Editing a nanobody against a DUF427 domain protein

The binder covers a patch of loops and neighbouring strands on a DUF427 domain-containing protein from Hyphomonadaceae, a surface that mixes aromatic rings with charged side chains. The binder is a nanobody of 117 residues.

Target sequence: MRRHLEPSPDHPISIESKATPVRIILAGEPVLVSRSHLELREASYPPALYLPHEEMDLSHLVPSDHSTWCPYKGEASYYHLRQADGTMVENAVWTYETPFPAVASIKNALAVYPDRVDAIQVG

Starting nanobody: EVQLVESGGGLVQPGGSLRLSCVGSGRSFSTYSMGWYRQAPGQEPEFLARIYPDGIINYADSVKGRFTISRDLAKSTVYLQMDYLKPEDTAVYYCNALIGEPHEEAWGQGTQVTVSS

Computed backbone of the complex, before any changes:
């Protein structure tokens, strides 16, 4: 059963806008480049970086049929990352198209599994 | 996907102690937060304790001071030390592994703890 939970002192979520650019590197090339990012902090997990959708070249993204459910954020949709040689890194990128109100600011922003790309460059 | 196996449950007298273990296999264990829950018959599951990747620990008020969570990352194992056990601690105890981003969650099959004189 899909749960809907609100952030609380026992499970806080905060999101901070940062003007610092982010580049995602795969096979020697920048496949996602953003002039700014959102930093999401959840409970005591390491921060997650979300890249605003509107300013990026999305040509390396291929829609996936994969989805997951977060009880605090809603349904996550996924993209594969296409490399220059045409090969794909499956489900490397996720996004929340209809996030819950508590995390509305990450709507459509892109996040990447760090272990499925070569580098995440900040700054 | 991580798989979890609990052990260490059993019958113990009131005031006694018990140490539960939960061994994980599969993914890198160090990236999950690890938690313990319990469920008595006819009741909702109750959160007990969670340890996060950076070592921060959160306890439910009902068990603070009596239960201690710890881990051994080299053995991919999380522990729950339970002291001063009471009959109301009788339940099935479950291990839980959680990543918040994106959400990923796994549960063990549970281990029975019975506190009875």

Residues are numbered sequentially along each chain, with no antibody numbering scheme. Every structure here is a model, and every verdict on binding is a prediction computed from the modelled interface.

At the start, the nanobody's CDR1 and CDR2 loops gather around the target's S44 and Y45, while CDR3 reaches across to the target's K73, W94 and P71. Each mutant is built on and compared with the parent, the best design so far. All edits are in the nanobody.

1. G100L, in CDR3, has a negative predicted effect. The parent's glycine makes a backbone hydrogen bond to the target's K73. Leucine could in principle keep that bond, but the mutant cannot be placed reliably on the target, so the cause is unclear. The starting design remains the parent.

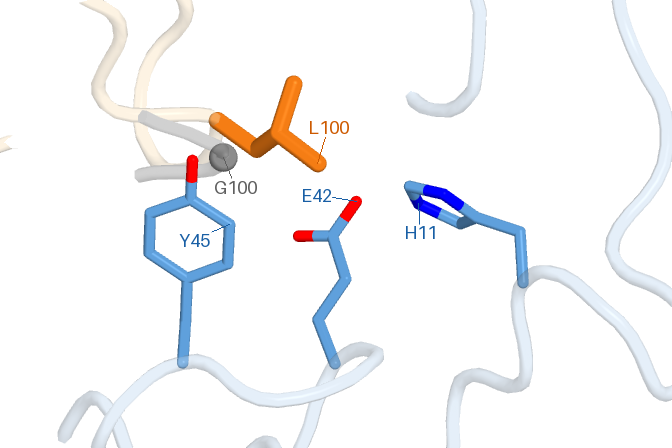
G100L near the target's H11, E42 and Y45, with the old side chain in gray, the new one in orange and target residues in blue. Each close-up shows one of several predicted models, with close polar atoms joined by dashes; the text counts only contacts that most of the models share.

2. For H103Y, also in CDR3, the predicted effect is positive. Histidine rests against the target's C70 and P71. Tyrosine keeps those contacts and adds a hydrogen bond to the target's R3, so its longer reach and hydroxyl group probably explain the gain. This mutant becomes the parent.

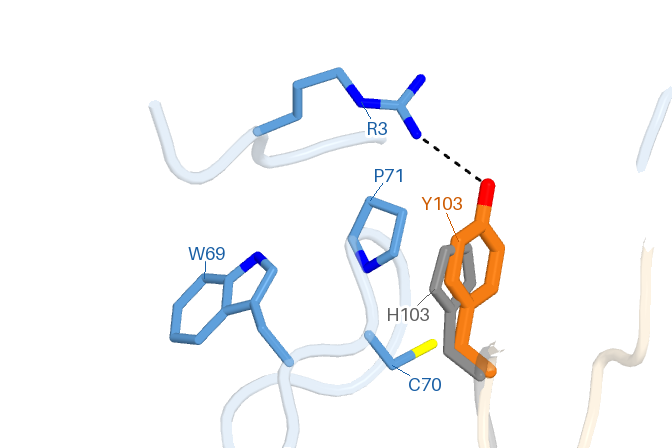
H103Y beside the target's R3, W69, C70 and P71.

3. The CDR3 edit E101M has a strongly negative predicted effect. The glutamate lies against the target's A48 and W94, hydrogen-bonds to Y50 and forms a salt bridge with K73, although it also sits near the like-charged E42. No dependable complex emerges with methionine. Losing the polar bonds seems to outweigh any relief from repulsion, and the parent stays.

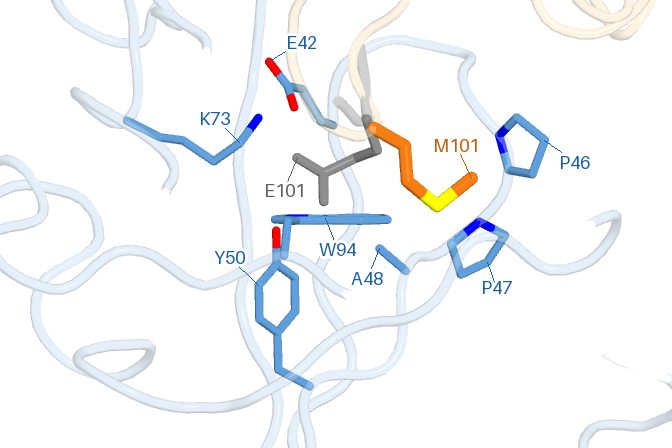
E101M among the target's E42, A48, Y50, K73 and W94.

4. L98F and E105L together, both in CDR3, give a strongly negative predicted effect. In the parent, the backbone of L98 hydrogen-bonds to the target's Y45, and E105 pairs with the target's R3. Leucine cannot form that salt bridge, and phenylalanine adds bulk. The mutant's position on the target is uncertain, and neither edit can be singled out.

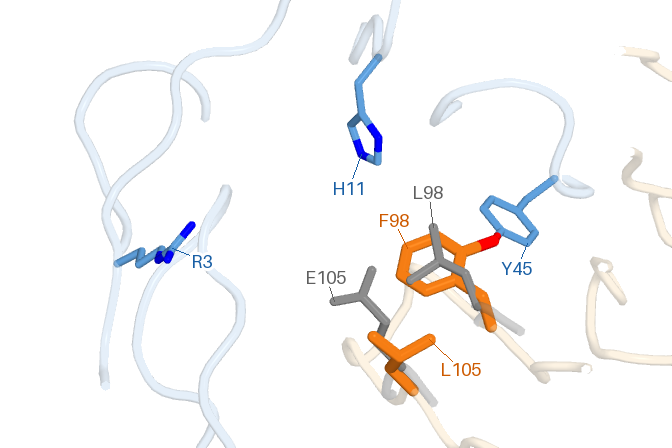
L98F and E105L with the target's R3, H11 and Y45.

5. Y52K in CDR2 is paired with E101D, and the predicted effect is sharply negative. The ring of Y52 covers the target's A43, S44 and Y45, a job to which a flexible, charged lysine seems poorly suited. Aspartate keeps the charge of E101 on a shorter side chain. With no trustworthy model of the complex, either edit could be responsible.

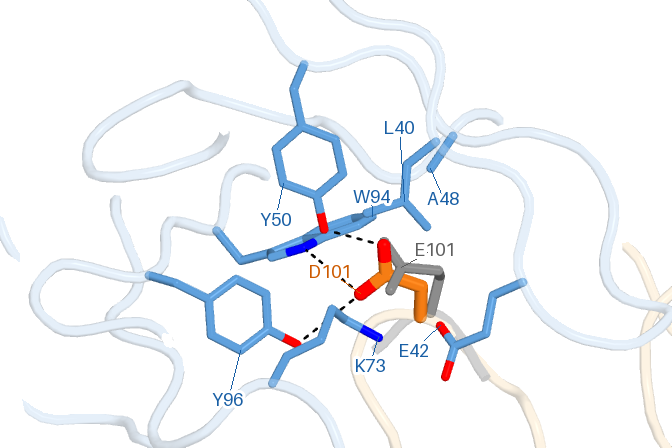
E101D near the target's E42, Y50, K73 and W94.

6. Combining L98H with G100D also has a large negative predicted effect. Both parent residues bond through their backbones, to the target's Y45 and K73 respectively. An aspartate at 100 might be repelled by the target's nearby E42, but the mutant finds no convincing binding arrangement in which to check that idea. Both edits are dropped.

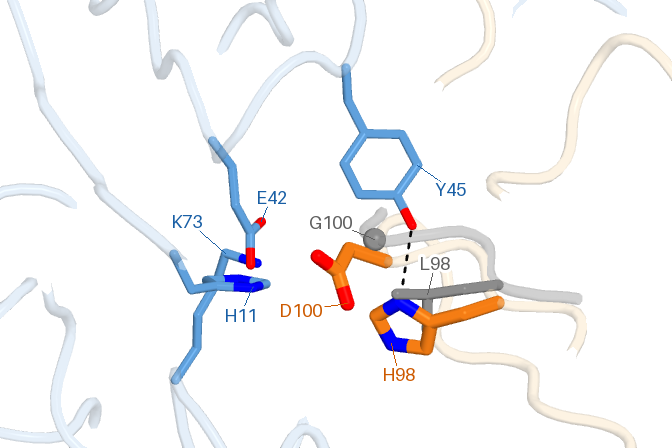
G100D and L98H with the target's H11, E42, Y45 and K73.

7. With D54N in CDR2, plus I99L and G100L in CDR3, the predicted effect is positive. D54 has no lasting contact, whereas asparagine, whose amide can donate a hydrogen bond, engages the backbone of the target's S44. Residue 99 only grazes the target's Y45, before and after. L100 keeps the backbone bond to K73 and now lies against the target's H11, E42 and Y45. Elsewhere, the nanobody's Y52 loses touch with A43, and E101 no longer presses against K73 but keeps their salt bridge. G100L scored badly alone, so its value evidently depends on the accompanying edits. All three enter the new parent.

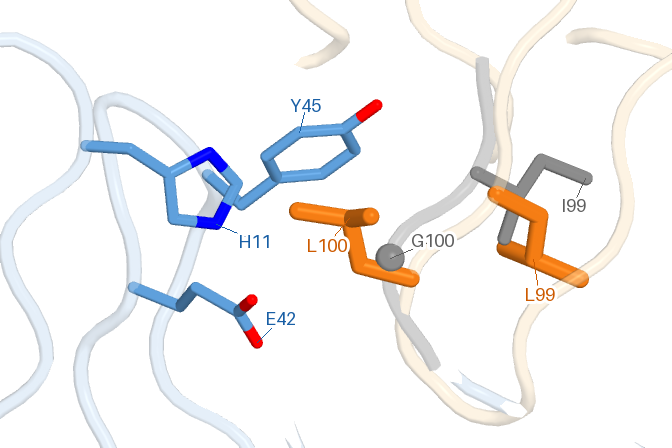
G100L and I99L beside the target's H11, E42 and Y45.

8. The predicted effect of L100F, E101L and Y103H is strongly negative. These edits enlarge residue 100, remove the bonds from E101 to the target's Y50 and K73, and give up the tyrosine that reaches the target's R3. The complex is not modelled reliably. The result fits a need for polarity at 101, without isolating it.

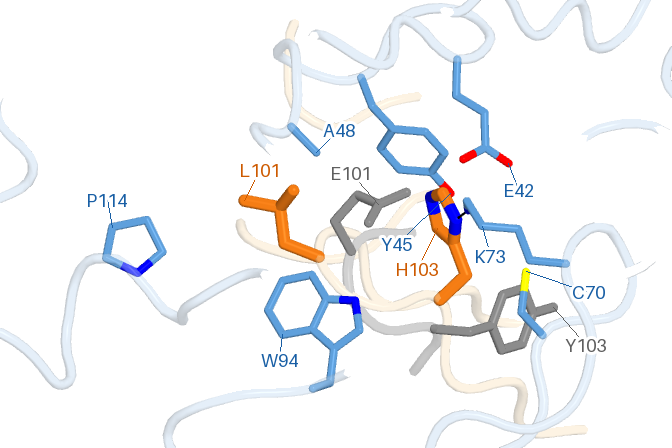
Y103H and E101L with the target's E42, A48, C70, K73 and W94.

9. Y52F with the CDR3 edit P102L produces a large negative predicted effect. Phenylalanine retains the ring that meets the target's S44 and Y45, losing only a hydroxyl. Leucine replaces a compact, rigid proline nestled against the target's Y78, W94 and Y113. That looks the more disruptive change, but no credible complex is obtained and neither edit is tested alone.

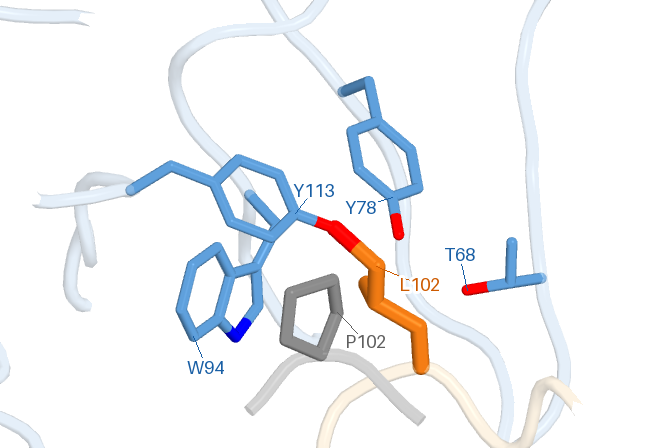
P102L facing the target's T68, Y78, W94 and Y113.

10. For E101W plus Y103T, the predicted effect is again strongly negative. Tryptophan brings a large ring to the spot where glutamate bonds to the target's Y50 and K73, while threonine removes the ring that rests on the target's C70 and P71. Crowding at one site and lost contact at the other are plausible, though the mutant's placement is too uncertain to tell.

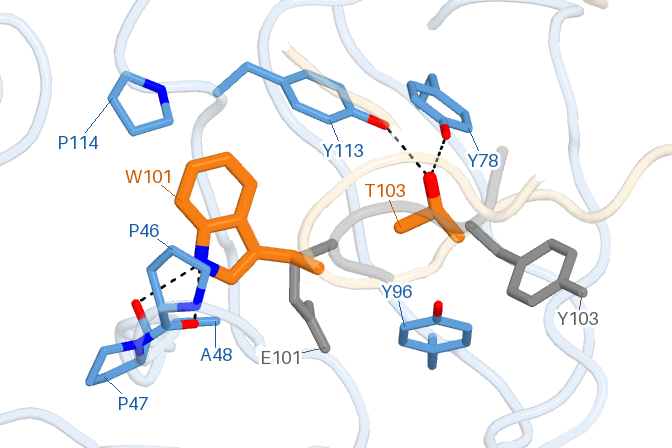
E101W and Y103T with the target's P46, A48, Y78, Y96 and Y113.

11. L100V and Y103W have a positive predicted effect. The smaller valine loses contact with the target's H11 but still touches E42 and Y45 and keeps the backbone bond to K73. Tryptophan gives up the hydrogen bond to the target's R3 and spreads over C70, P71 and now Y72. Broader ring contact may more than repay the lost bond, although valine could also contribute. Both edits are carried forward.

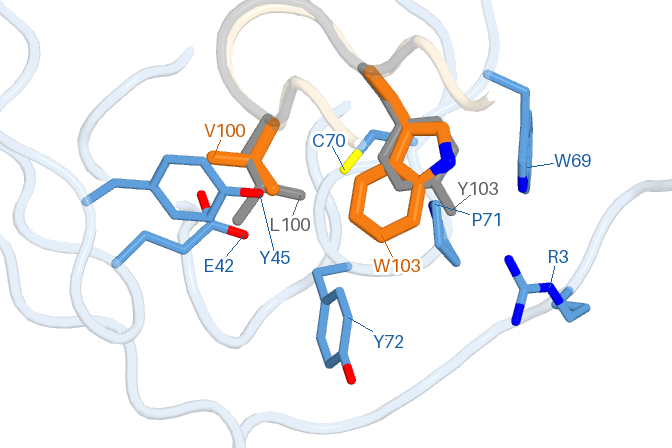
Y103W and L100V with the target's R3, E42, Y45, C70, P71 and Y72.

12. Y52H accompanies E101M, with a strongly negative predicted effect. Histidine still meets the target's S44 and Y45. Methionine touches the target's A48, W94 and P114 but lacks glutamate's bonds to Y50 and K73. The nanobody's R50, L98 and P102 gain contacts, yet R27 loses a salt bridge to the target's D115, and S33 and P53 lose interactions with Y45. Since E101M was also unfavourable alone, nonpolar contact seems a poor substitute for polar bonds here.

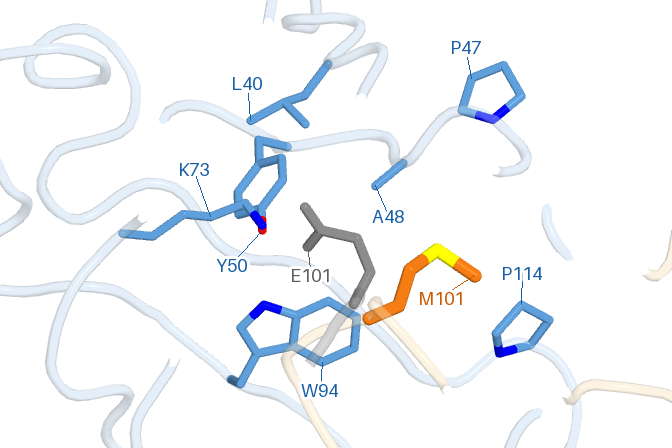
E101M among the target's A48, Y50, K73, W94 and P114.

13. S33T, in CDR1, makes the predicted effect negative. Serine both touches and hydrogen-bonds to the target's Y45, whereas threonine only touches it. The nanobody also loses the contact of P53 with Y45 and the hydrogen bonds from S28 to D115 and from N54 to S44. The added methyl group may nudge these loops out of position. Serine is retained.

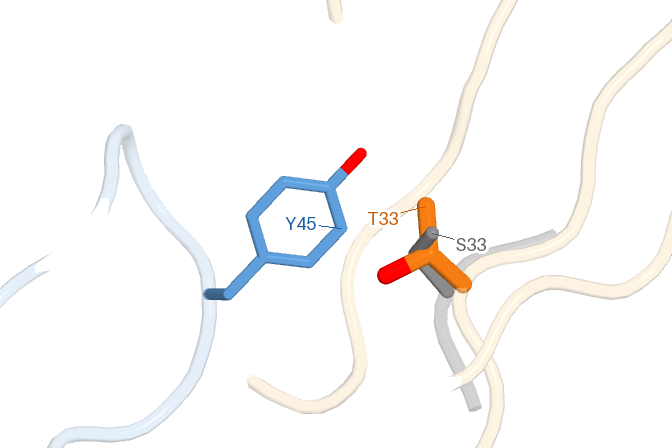
S33T next to the target's Y45.

14. When N58D in CDR2 joins E101N, the predicted effect is positive. Residue 58 goes from brushing the target's S44 to having no stable contact. N101 stays against the target's A48, Y50 and W94 and hydrogen-bonds to E42, Y50 and K73. Its neutral amide can both donate and accept, so E42 turns from a repelling neighbour into a partner. This plausibly offsets the lost salt bridge to K73, though N58D may play a part. The nanobody's N54 also gains contact with P46, while E105 loses its salt bridge to R3. This mutant is the new parent.

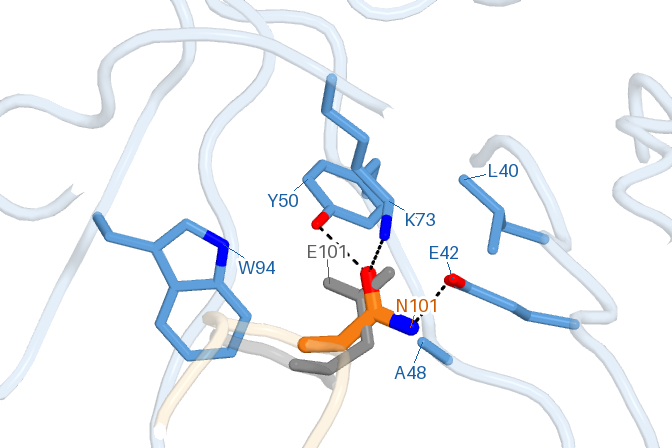
E101N among the target's E42, A48, Y50, K73 and W94.

15. Y52N, W103F and E105K carry a large negative predicted effect. N52 hydrogen-bonds to the target's S44 but no longer covers Y45. F103 keeps the target's C70 and P71 and picks up W69, while losing H11 and Y72. E105 is only marginally in touch with the target's R3, and lysine makes no lasting contact. The nanobody's S28, S33 and N54 also lose interactions. Reduced aromatic coverage is a likely cause, but the edits cannot be separated.

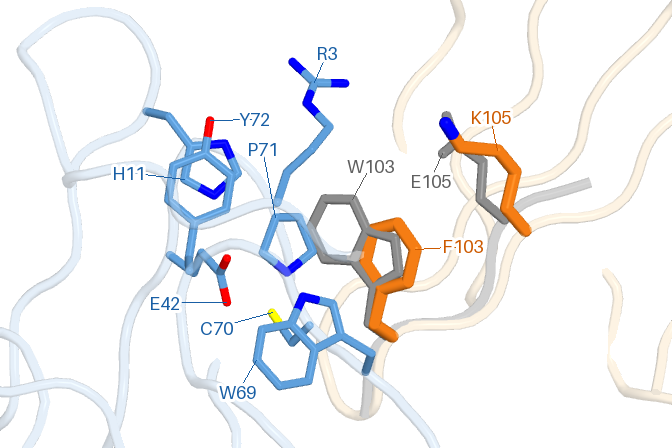
W103F and E105K with the target's R3, H11, W69, C70, P71 and Y72.

16. On its own, P53V in CDR2 has a strongly negative predicted effect. Proline sits against the target's Y45 and P46, and valine holds on to neither. The nanobody's E105 regains its salt bridge to R3, but the bonds from S28 to D115 and from L98 to Y45 disappear, as does the contact of N54 with P46. Proline probably supplies both a close fit and the loop's shape.

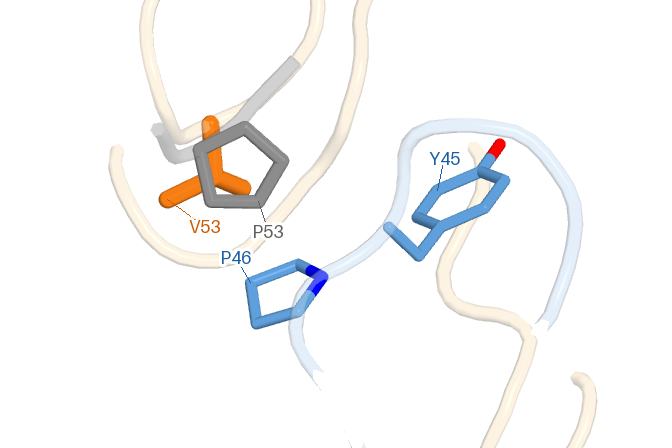
P53V beside the target's Y45 and P46.

17. For P53F with W103H, the predicted effect is heavily negative. The proline against the target's Y45 and P46 is replaced again, and a smaller ring succeeds the tryptophan spanning the target's H11, C70, P71 and Y72. No reliable complex results. Earlier mutants make both edits suspect, but their shares are unknown.

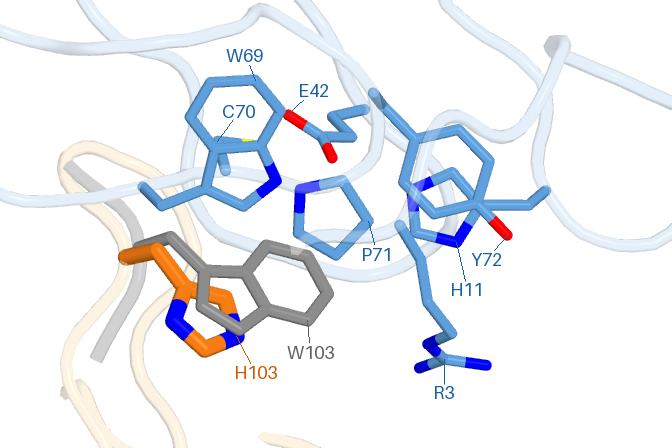
W103H with the target's H11, C70, P71 and Y72.

The best design overall is mutant 14, which differs from the start by D54N, N58D, I99L, G100V, E101N and H103W. Its interface is modelled with confidence, and its predicted binding is far better than that of the starting nanobody.

Final nanobody: EVQLVESGGGLVQPGGSLRLSCVGSGRSFSTYSMGWYRQAPGQEPEFLARIYPNGIIDYADSVKGRFTISRDLAKSTVYLQMDYLKPEDTAVYYCNALLVNPWEEAWGQGTQVTVSS

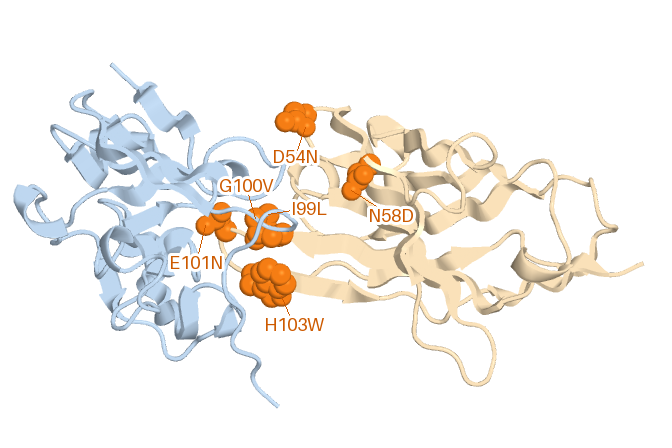
The whole final complex, with the target in pale blue, the binder in pale orange and the side chains that differ from the start as orange spheres.

The predictions favour a binder that closely surrounds the target's S44, Y45 and P46. The nanobody does this with a small hydrogen-bonding serine at 33, tyrosine at 52, proline at 53 and an amide at 54, helped by I56 and the backbone of L98. At the edge, its R27 and S28 meet the target's R116 and D115.

In CDR3, the favoured design has a modest aliphatic side chain at 100, whose benefit depends on context, and a neutral amide at 101 that bonds to the target's E42, Y50 and K73. It keeps proline at 102 against the target's W94 and Y113, and sets a large aromatic ring at 103 over H11, C70, P71 and Y72.

The clearest changes to avoid, each predicted to be harmful alone, are methionine at 101, valine at 53 and threonine at 33. Other nonpolar residues at 101, smaller side chains at 103 and replacements at 52, 98, 102 or 105 also fare badly, but only in combinations, so those warnings are less certain.